# Nanobody substitutions against Csm2

The starting design was a 122-residue nanobody that had no reliably defined position on its target. That target was Csm2 from Bacillota, a subunit of a type III CRISPR interference complex. All structures described here were computed, and every effect on binding is a prediction drawn from them rather than a measurement.

Target sequence: MKKCVEKAEAVITSLQKNRIKGITTNKLRNLLSLTNFLFDMSRQEGDVLSEEMQERVAYTRMRFAYEAGRDQEVKEFIEKAELMTVMKAIGNSKSRLEQFCRYMESLVGFHKFYFESEGR

Starting nanobody: QVQLVESGGGSVQPGESLRLSCQASGRTSDVFAMAWYRQAPGKQRELVARIGITGNTKYGDSAWGRFTISRDNTRNTVYLQMTSLNVEDTAVYYCNGFNVFAGRGGGPDEYWGRGTQVTVSS

The predicted pose of the binder on its target:
Amino acid sequence: MKKCVEKAEAVITSLQKNRIKGITTNKLRNLLSLTNFLFDMSRQEGDVLSEEMQERVAYTRMRFAYEAGRDQEVKEFIEKAELMTVMKAIGNSKSRLEQFCRYMESLVGFHKFYFESEGR
Amino acid sequence: QVQLVESGGGSVQPGESLRLSCQASGRTSDVFAMAWYRQAPGKQRELVARIGITGNTKYGDSAWGRFTISRDNTRNTVYLQMTSLNVEDTAVYYCNGFNVFAGRGGGPDEYWGRGTQVTVSS
């Protein structure tokens, strides 16, 4: 848990250091909403995800690929945060799914913290 | 849930230093990025400094070079070391905590302290 939060902060601060405006927090929240639903559905699973749940994870990964294909800013962020690779690594592990969902939440939170708080 | 309490404010002469502290209490197991803001009478609240979970910092224009933000996670405390103070630094200083996981919870994204007064006068 702590390691995924630290990685998320590193990804976001890397964007800030390069002064890349890039993806908006609202677009990140849209991606997070896919993982929130997936995380909530996984709560009924044991430590090894059912085949049905693994298919839902694969579908979510395809949805990320679709969003990357239609929006260059989303594509660049997905690549920078390595989201396709991280999702593939979930396999049948509920623990890795939960860590991925926390990673996504942290990416959104740190993006808001570092990019949206400047005008306060 | 989480309460933020500032301390260390007071009156000083130009050129002097102060160290502000902000201690978090309550459900502090949440993951917080922390910041100091200030507001002078008749002015908008402005960012002074912020610090992330890994210690990454950013400073507002008015603070750059003179102020240092730091944190002690074992005490759940964030500090603002202010040096070379001048009359324009007179303001109420607020601690701000930002919960990076609030998107899943029902709690607020941010917590604010009540503020501590800093007055710089000759």
């Amino acid at each position: 848990m702590k390691k995924c939060v630290e990685k998320a902060e590193a990804v976001i601060t890397s964007l800030q250091k390069n002064r890349i405006k890039g993806i908006t927090t609202n677009k990140l929240r849209n991606l997070l909403s896919l993982t929130n639903f997936l995380f909530d559905m996984s709560r009924q699973e044991g430590d090894v995800l059912s085949e049905e749940m693994q298919e839902r994870v694969a579908y979510t990964r395809m949805r990320f690929a679709y969003e990357a294909g239609r929006d260059q800013e989303v594509k660049e962020f997905i690549e920078k945060a390595e989201l396709m690779t991280v999702m593939k690594a979930i396999g049948n592990s509920k623990s890795r799914l939960e860590q991925f969902c926390r990673y996504m939440e942290s990416l959104v939170g740190f993006h808001k913290f570092y990019f949206e708080s400047e005008g306060r | 849930q989480v309460q933020l309490v500032e301390s260390g404010g007071g009156s000083v002469q130009p050129g002097e230093s102060l160290r502000l502290s902000c201690q978090a209490s309550g459900r502090t197991s949440d993951v917080f990025a922390m910041a100091w803001y200030r507001q002078a009478p008749g002015k908008q609240r402005e960012l002074v400094a912020r610090i992330g979970i890994t210690g990454n910092t950013k400073y507002g224009d008015s603070a750059w070079g003179r102020f240092t933000i730091s944190r002690d996670n074992t005490r759940n405390t964030v500090y603002l070391q202010m040096t070379s103070l001048n009359v324009e630094d007179t303001a109420v200083y607020y601690c701000n905590g930002f919960n990076v996981f609030a998107g899943r919870g029902g709690g607020p994204d941010e917590y604010w302290g009540r503020g501590t007064q800093v007055t710089v006068s000759s």

Residues are numbered sequentially along each chain, not by an antibody scheme. Each candidate was made from the incumbent, the best design up to that point, and compared with it.

## R104W

R104W, in the binder's CDR3, was predicted to be harmful. Neither the arginine nor the tryptophan version settled convincingly on the target, so no contacts could explain the difference. The starting design remained the incumbent.

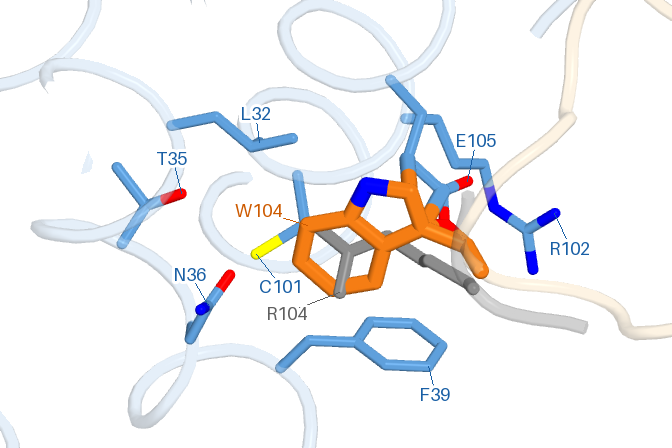
R104W near target L32, N36, F39 and E105, with the old side chain in gray, the new one in orange and target residues in blue. The close-ups each come from a single predicted structure, whose polar contacts are dashed; a bond that most other predictions lack is treated as absent in the text.

## N96Y

N96Y, also in CDR3, improved predicted binding and was carried forward. Where the asparagine version had no dependable placement, the tyrosine lay against target F113. An aromatic ring offers a phenylalanine far more surface than a small amide does, which may have helped anchor the nanobody.

The rest of the interface now became readable, on a largely helical surface of Csm2. Binder F98 also met target F113, binder I53 rested on target F110, and binder R104 reached toward target L32 and F39.

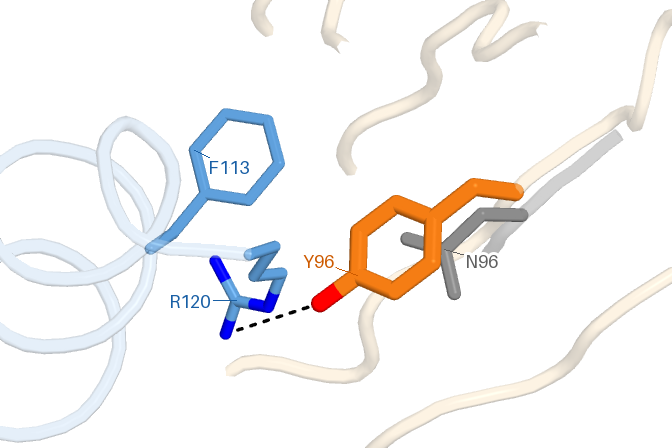
N96Y beside target F113 and R120.

## G52N + N56T + R104K

With G52N + N56T in CDR2 and R104K in CDR3, predicted binding fell sharply, and the candidate was discarded. Binder G52 had only grazed target E9 and Y114, and binder N56 had been similarly marginal at T13 and Y114. Binder R104 had done much more, packing against target L32, F39 and E105, hydrogen bonding to T35 and N36, and forming a salt bridge with E105.

The new complex had no trustworthy geometry. Lysine keeps the charge but lacks arginine's flat, multi-donor guanidinium group. That was a plausible cost, though it could not be separated from the CDR2 substitutions.

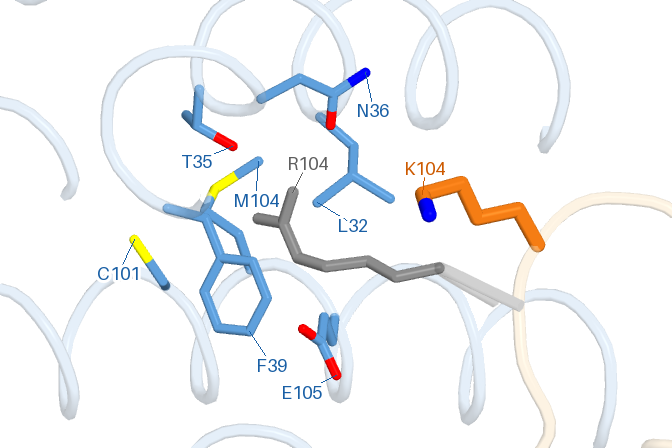
R104K, with the variant laid onto the earlier design's pose, near target T35, N36, F39 and E105.

## N56D

N56D was predicted to be harmful and was not kept. The binder's asparagine had made only glancing contact with target T13 and Y114, yet with aspartate the placement became uncertain. Such slight contacts did not explain the loss, although a new negative charge may have been unwelcome there.

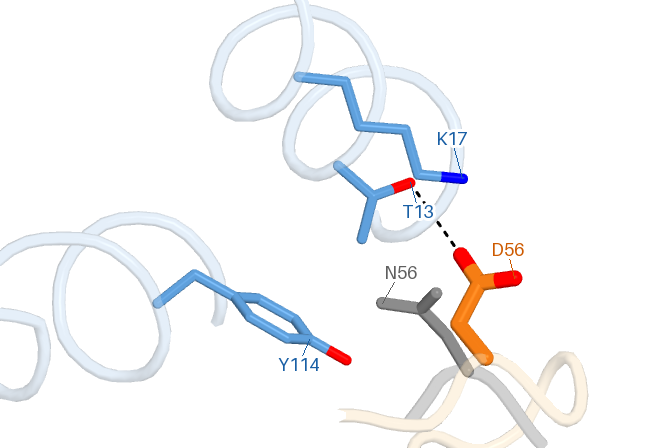
N56D near target T13, K17 and Y114.

## R104S

R104S greatly reduced predicted binding, leaving the incumbent in place. No clear binding mode survived. Serine can hydrogen bond, but it was probably too short to replace arginine's packing on target L32 and F39 or to reach T35 and N36, and it had no charge to offer E105.

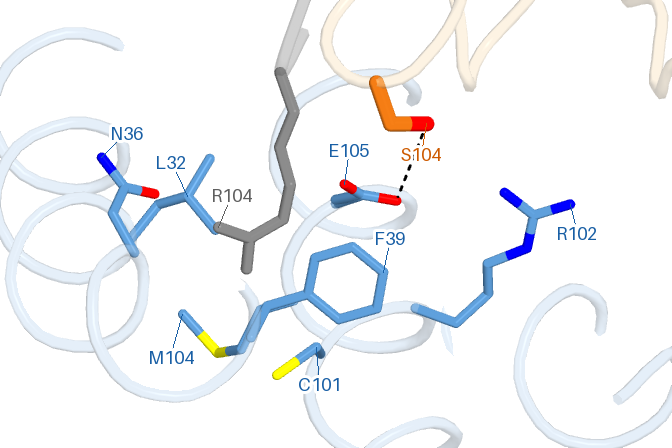
R104S among target L32, N36, F39 and E105.

## I53V + F98R + D109E

Predicted binding was reduced by I53V + F98R + D109E, and none of them was retained. Binder V53 preserved isoleucine's packing on target F110 and its backbone hydrogen bond to E9. Binder E109, in CDR3, kept the aspartate's salt bridge with target K112.

The visible change was at binder position 98, where phenylalanine had covered target G109, K112 and F113. Arginine still touched K112 and F113, but left G109 and brought a positive charge close to the lysine. Repulsion was the likeliest explanation, though F98R was not tested alone.

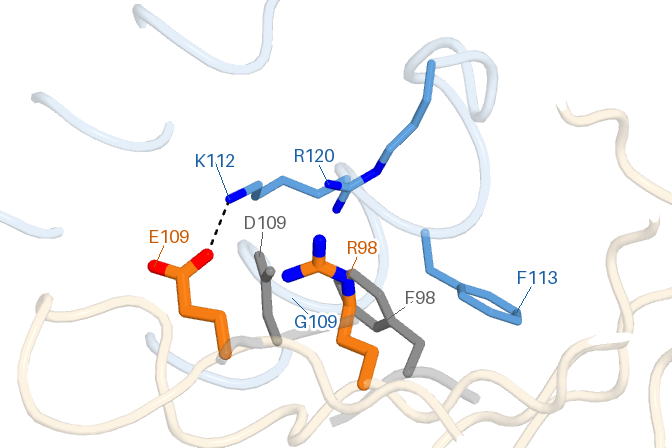
F98R and D109E near target G109, K112, F113 and R120.

## R104F

R104F was predicted to be very harmful, and arginine stayed. The complex could no longer be modeled with confidence. Phenylalanine might seem a good partner for target L32 and F39, but its side chain cannot reproduce arginine's polar interactions with T35, N36 and E105. Taken with the serine result, this suggested that the site needed reach and polarity together.

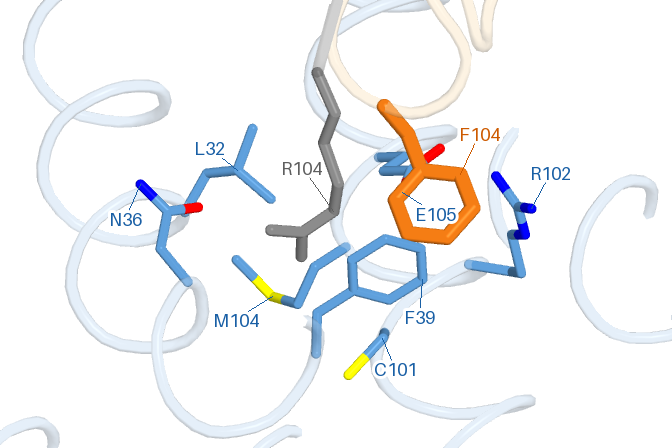
R104F, with the variant superimposed on the earlier design's pose, near target L32, N36, F39 and E105.

## G52L + Y96N + R104M

The combination G52L + Y96N + R104M left predicted binding far weaker and was dropped. Its orientation on the target was unresolved. Leucine added bulk where the binder's glycine had skimmed target E9 and Y114, asparagine removed the ring that had met F113, and methionine offered length without arginine's charge or hydrogen bond donors. Any of these could have contributed.

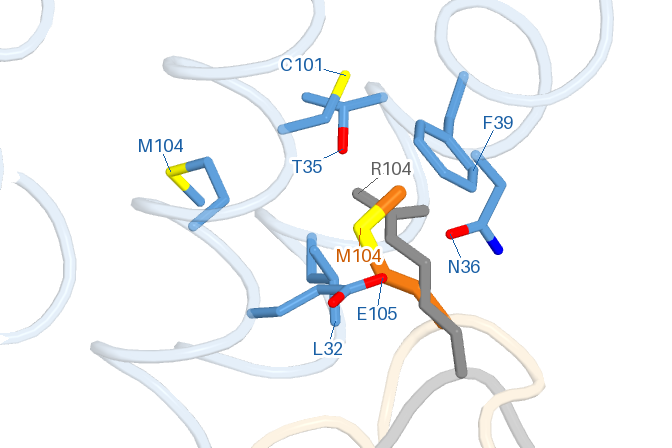
R104M beside target L32, T35, N36 and E105.

## I53R + Y96E + F98Q

I53R + Y96E + F98Q also reduced predicted binding severely, so the incumbent stood. Binder I53 had packed on target F110, while binder Y96 and F98 had shared target F113. All became charged or polar, and no reliable complex remained. Stripping nonpolar cover from these target rings probably mattered, but the individual shares were unknown.

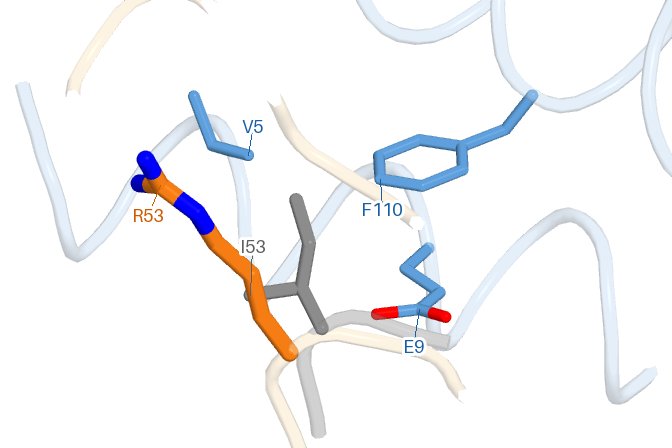
I53R near target V5, E9 and F110.

## I53S

On its own, I53S was predicted to be strongly harmful and was set aside. The nanobody lost its defined position. Serine could in principle still make the backbone hydrogen bond to target E9, so the missing packing against F110 was the more likely cause, perhaps together with a change in the shape of CDR2.

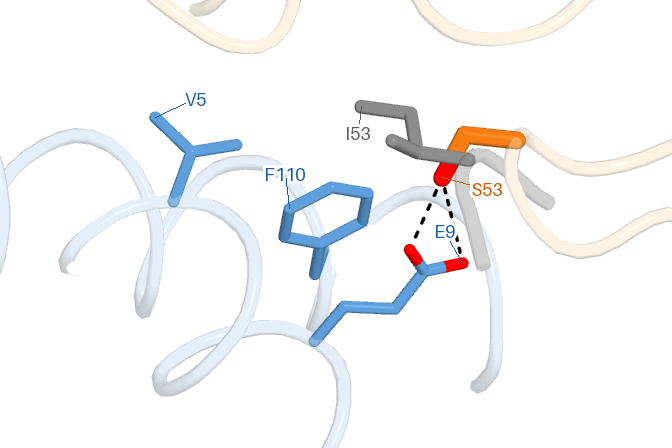
I53S near target V5, E9 and F110.

## I53L + Y96N + R104F

A large drop in predicted binding followed I53L + Y96N + R104F, and the incumbent was unchanged. Again there was no dependable placement. The candidate gave up the tyrosine on target F113 and the arginine's polar bonds to T35, N36 and E105. Since R104F alone had been very damaging, the result said little about whether leucine could replace isoleucine against target F110.

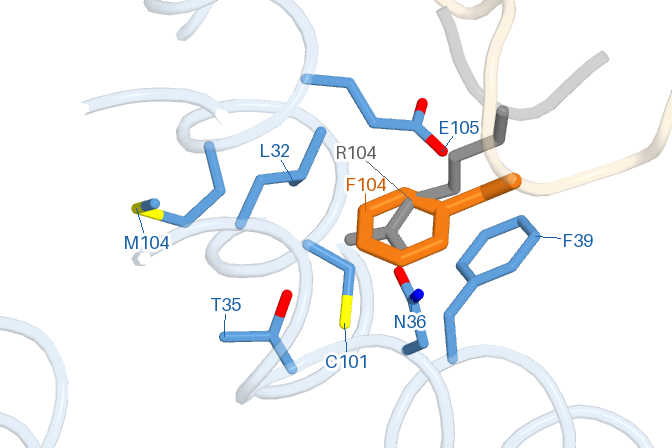
R104F among target L32, T35, N36 and F39.

## F32H

F32H, in CDR1, greatly improved predicted binding and gave a new incumbent. The binder's phenylalanine had made no persistent contact, whereas histidine packed against target V5 and F110. Elsewhere, binder N56 gained a hydrogen bond to target Y114 and binder V100 came against target S106, while binder I53 lost its contact with F110.

The smaller, more polar ring may have let the loops seat differently. With changes in every CDR, the benefit need not have come from histidine's own contacts.

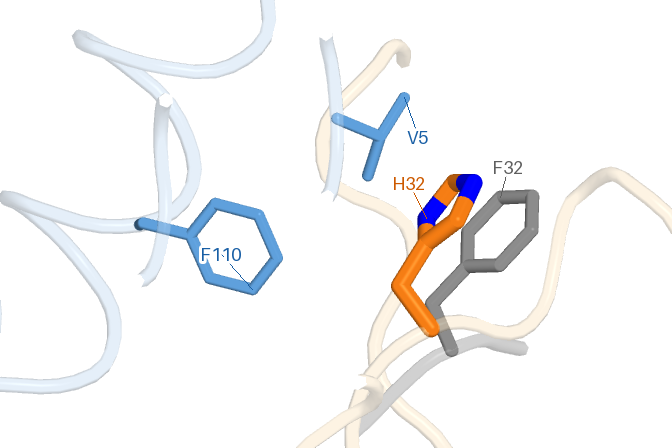
F32H beside target V5 and F110.

## N56V + G103F + R104W

N56V + G103F + R104W was predicted to be helpful, and all three were carried forward. Binder V56 gave up the hydrogen bond to target Y114 and only brushed E9, T13 and Y114. In CDR3, F103 packed on target L32, where glycine had made no lasting contact.

Binder W104 retained packing on target L32, F39 and E105 and added C101. It lost the salt bridge and the bond to T35, but hydrogen bonded to N36 and, through its backbone, to E105. Farther away, binder Y96 gained packing and a hydrogen bond with target R120, while binder R50 lost its salt bridge to target E118.

Unlike phenylalanine, tryptophan combines a ring with a hydrogen bond donor, which may have suited this mixed site. However, R104W alone had been unfavorable in the starting design, so either its context mattered or its companions supplied the gain.

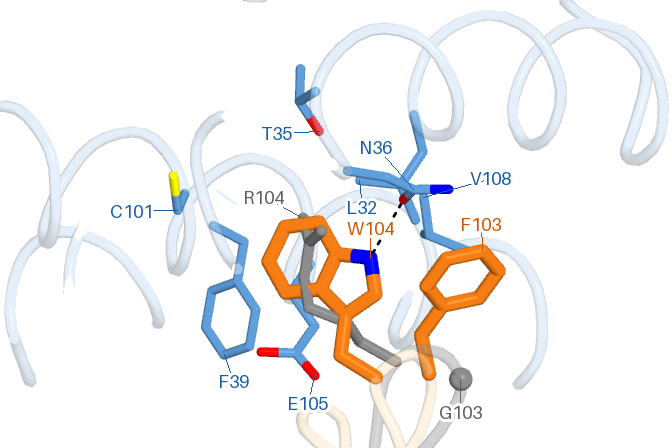
R104W and G103F near target L32, N36, F39, C101 and E105.

## F101W

F101W, in CDR3, was predicted to be harmless, with no clear advantage, so the incumbent kept its phenylalanine. Tryptophan preserved the packing on target V5, R102 and E105 and added a hydrogen bond to S106, while binder W104 gained packing on target N36. Against that, binder H32 left target F110, and target R120 lost its packing with binder Y37 and its hydrogen bond with binder Y96. The gains and losses apparently balanced.

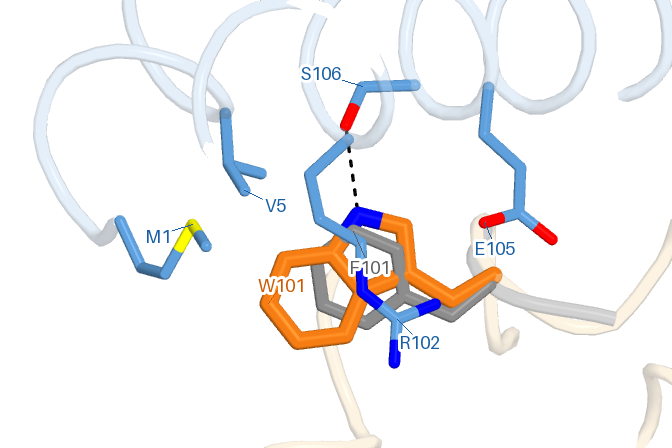
F101W near target V5, R102, E105 and S106.

## I53Y + G55M + W104Y

Predicted binding improved with I53Y + G55M + W104Y, which became the incumbent. Binder I53 had by now been packing on target V5, E6 and E9. Tyrosine instead spanned K2, V5, E6 and F110, keeping the backbone hydrogen bond to E9. Binder H32 came away from V5 and F110, so the larger ring seemed to take over that patch. In the same CDR2 loop, G55 had lightly touched target E9, and M55 found no stable partner.

Binder Y104 kept tryptophan's packing and backbone bond to target E105, and added packing on T35. It exchanged the hydrogen bond to N36 for bonds to T35 and the backbone of C101, again pairing a ring with a polar group. Binder R50 gained hydrogen bonds to target Q16 and the Y114 backbone, and the backbone of binder A102 bonded to target E105. Both tyrosines were plausible contributors, but neither was isolated.

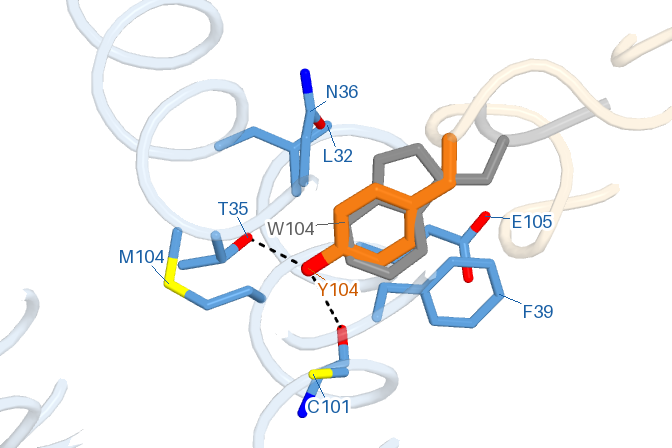
W104Y among target L32, T35, F39, C101 and E105.

## V31I + Y53I + Y104R

V31I + Y53I + Y104R was predicted to be highly harmful and was not adopted. Binder position 31, in CDR1, had no consistent target contact with either side chain. Binder I53 lost tyrosine's reach to target K2 and F110, although binder H32 returned to V5 and F110. Binder R104 recovered the hydrogen bond to target N36 and the salt bridge with E105, but gave up L32, T35 and C101.

Binder R50 also lost its bonds to target Q16 and the Y114 backbone, and binder Y96 its bond to R120. The result supported the tyrosines as a pair and suggested that a salt bridge could not make up for their broader fit.

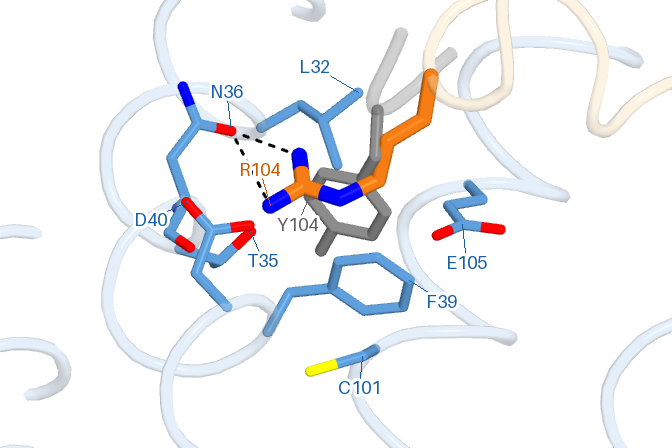
Y104R near target L32, T35, N36, F39 and E105.

## G52P

G52P reduced predicted binding markedly, and glycine was retained. Proline, like glycine, made only fleeting contact with target E9 and Y114. The losses appeared elsewhere: binder R50 no longer bonded to target Q16, and target R120 lost its packing with binder Y37 and its hydrogen bond with binder Y96. Proline's restricted backbone may have distorted CDR2 and shifted the whole nanobody.

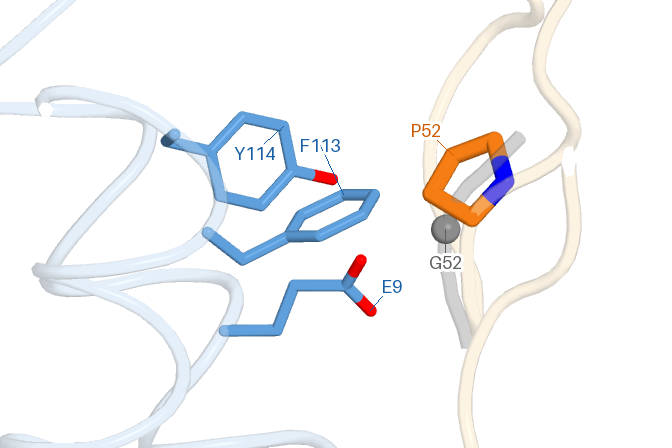
G52P near target E9, F113 and Y114.

## The best design

The best design overall came from the I53Y + G55M + W104Y candidate. Relative to the start, it carried F32H + I53Y + G55M + N56V + N96Y + G103F + R104Y. Its predicted binding was greatly improved, and its interface was modeled with confidence.

Final nanobody: QVQLVESGGGSVQPGESLRLSCQASGRTSDVHAMAWYRQAPGKQRELVARIGYTMVTKYGDSAWGRFTISRDNTRNTVYLQMTSLNVEDTAVYYCYGFNVFAFYGGGPDEYWGRGTQVTVSS

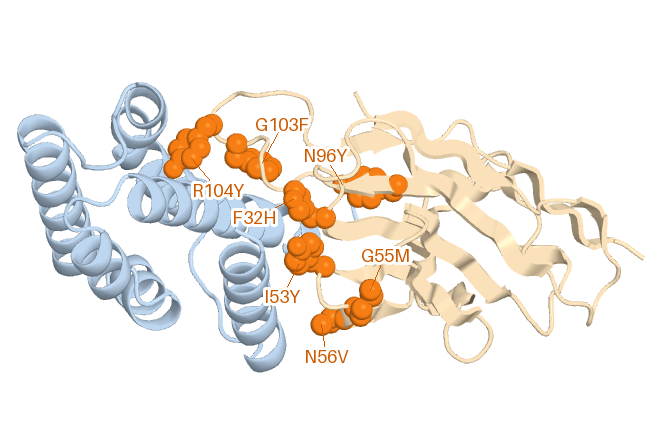
The whole final complex, with the target in pale blue, the binder in pale orange and side chains that differ from the start as orange spheres.

## What Csm2 wants from a binder

The predictions favored aromatic cover over the target's helices. Binder Y96 and F98 shared target F113, with Y96 also bonding to R120. Binder V100 lay over target S106, G109 and F110, binder F101 met V5, R102 and E105, and binder F103 finally spanned R29, E105, V108, G109 and K112. At binder position 53, a large side chain able to pack on target V5 and F110 was preferred, with tyrosine in the best design. Binder position 104 favored a large side chain that could both pack and hydrogen bond between target L32, T35, F39 and C101, again with tyrosine in the best design. Histidine was favored over phenylalanine at binder position 32, although its direct contacts did not persist.

Polar contacts completed the modeled interface. Binder T54 bonded to target E9, binder R50 to Q16 and S117, and the CDR3 backbone to E105. Binder K58, D109 and E110 formed salt bridges with target E118, K112 and R120, respectively, and the binder's framework residues Y37 and W112 packed on R120.

The predictions argued against serine at binder positions 53 and 104, phenylalanine at 104, aspartate at 56 and proline in place of G52. Less certainly, because these came with other substitutions, they also disfavored removing the rings at binder positions 96 and 98 or placing a positive charge beside target K112.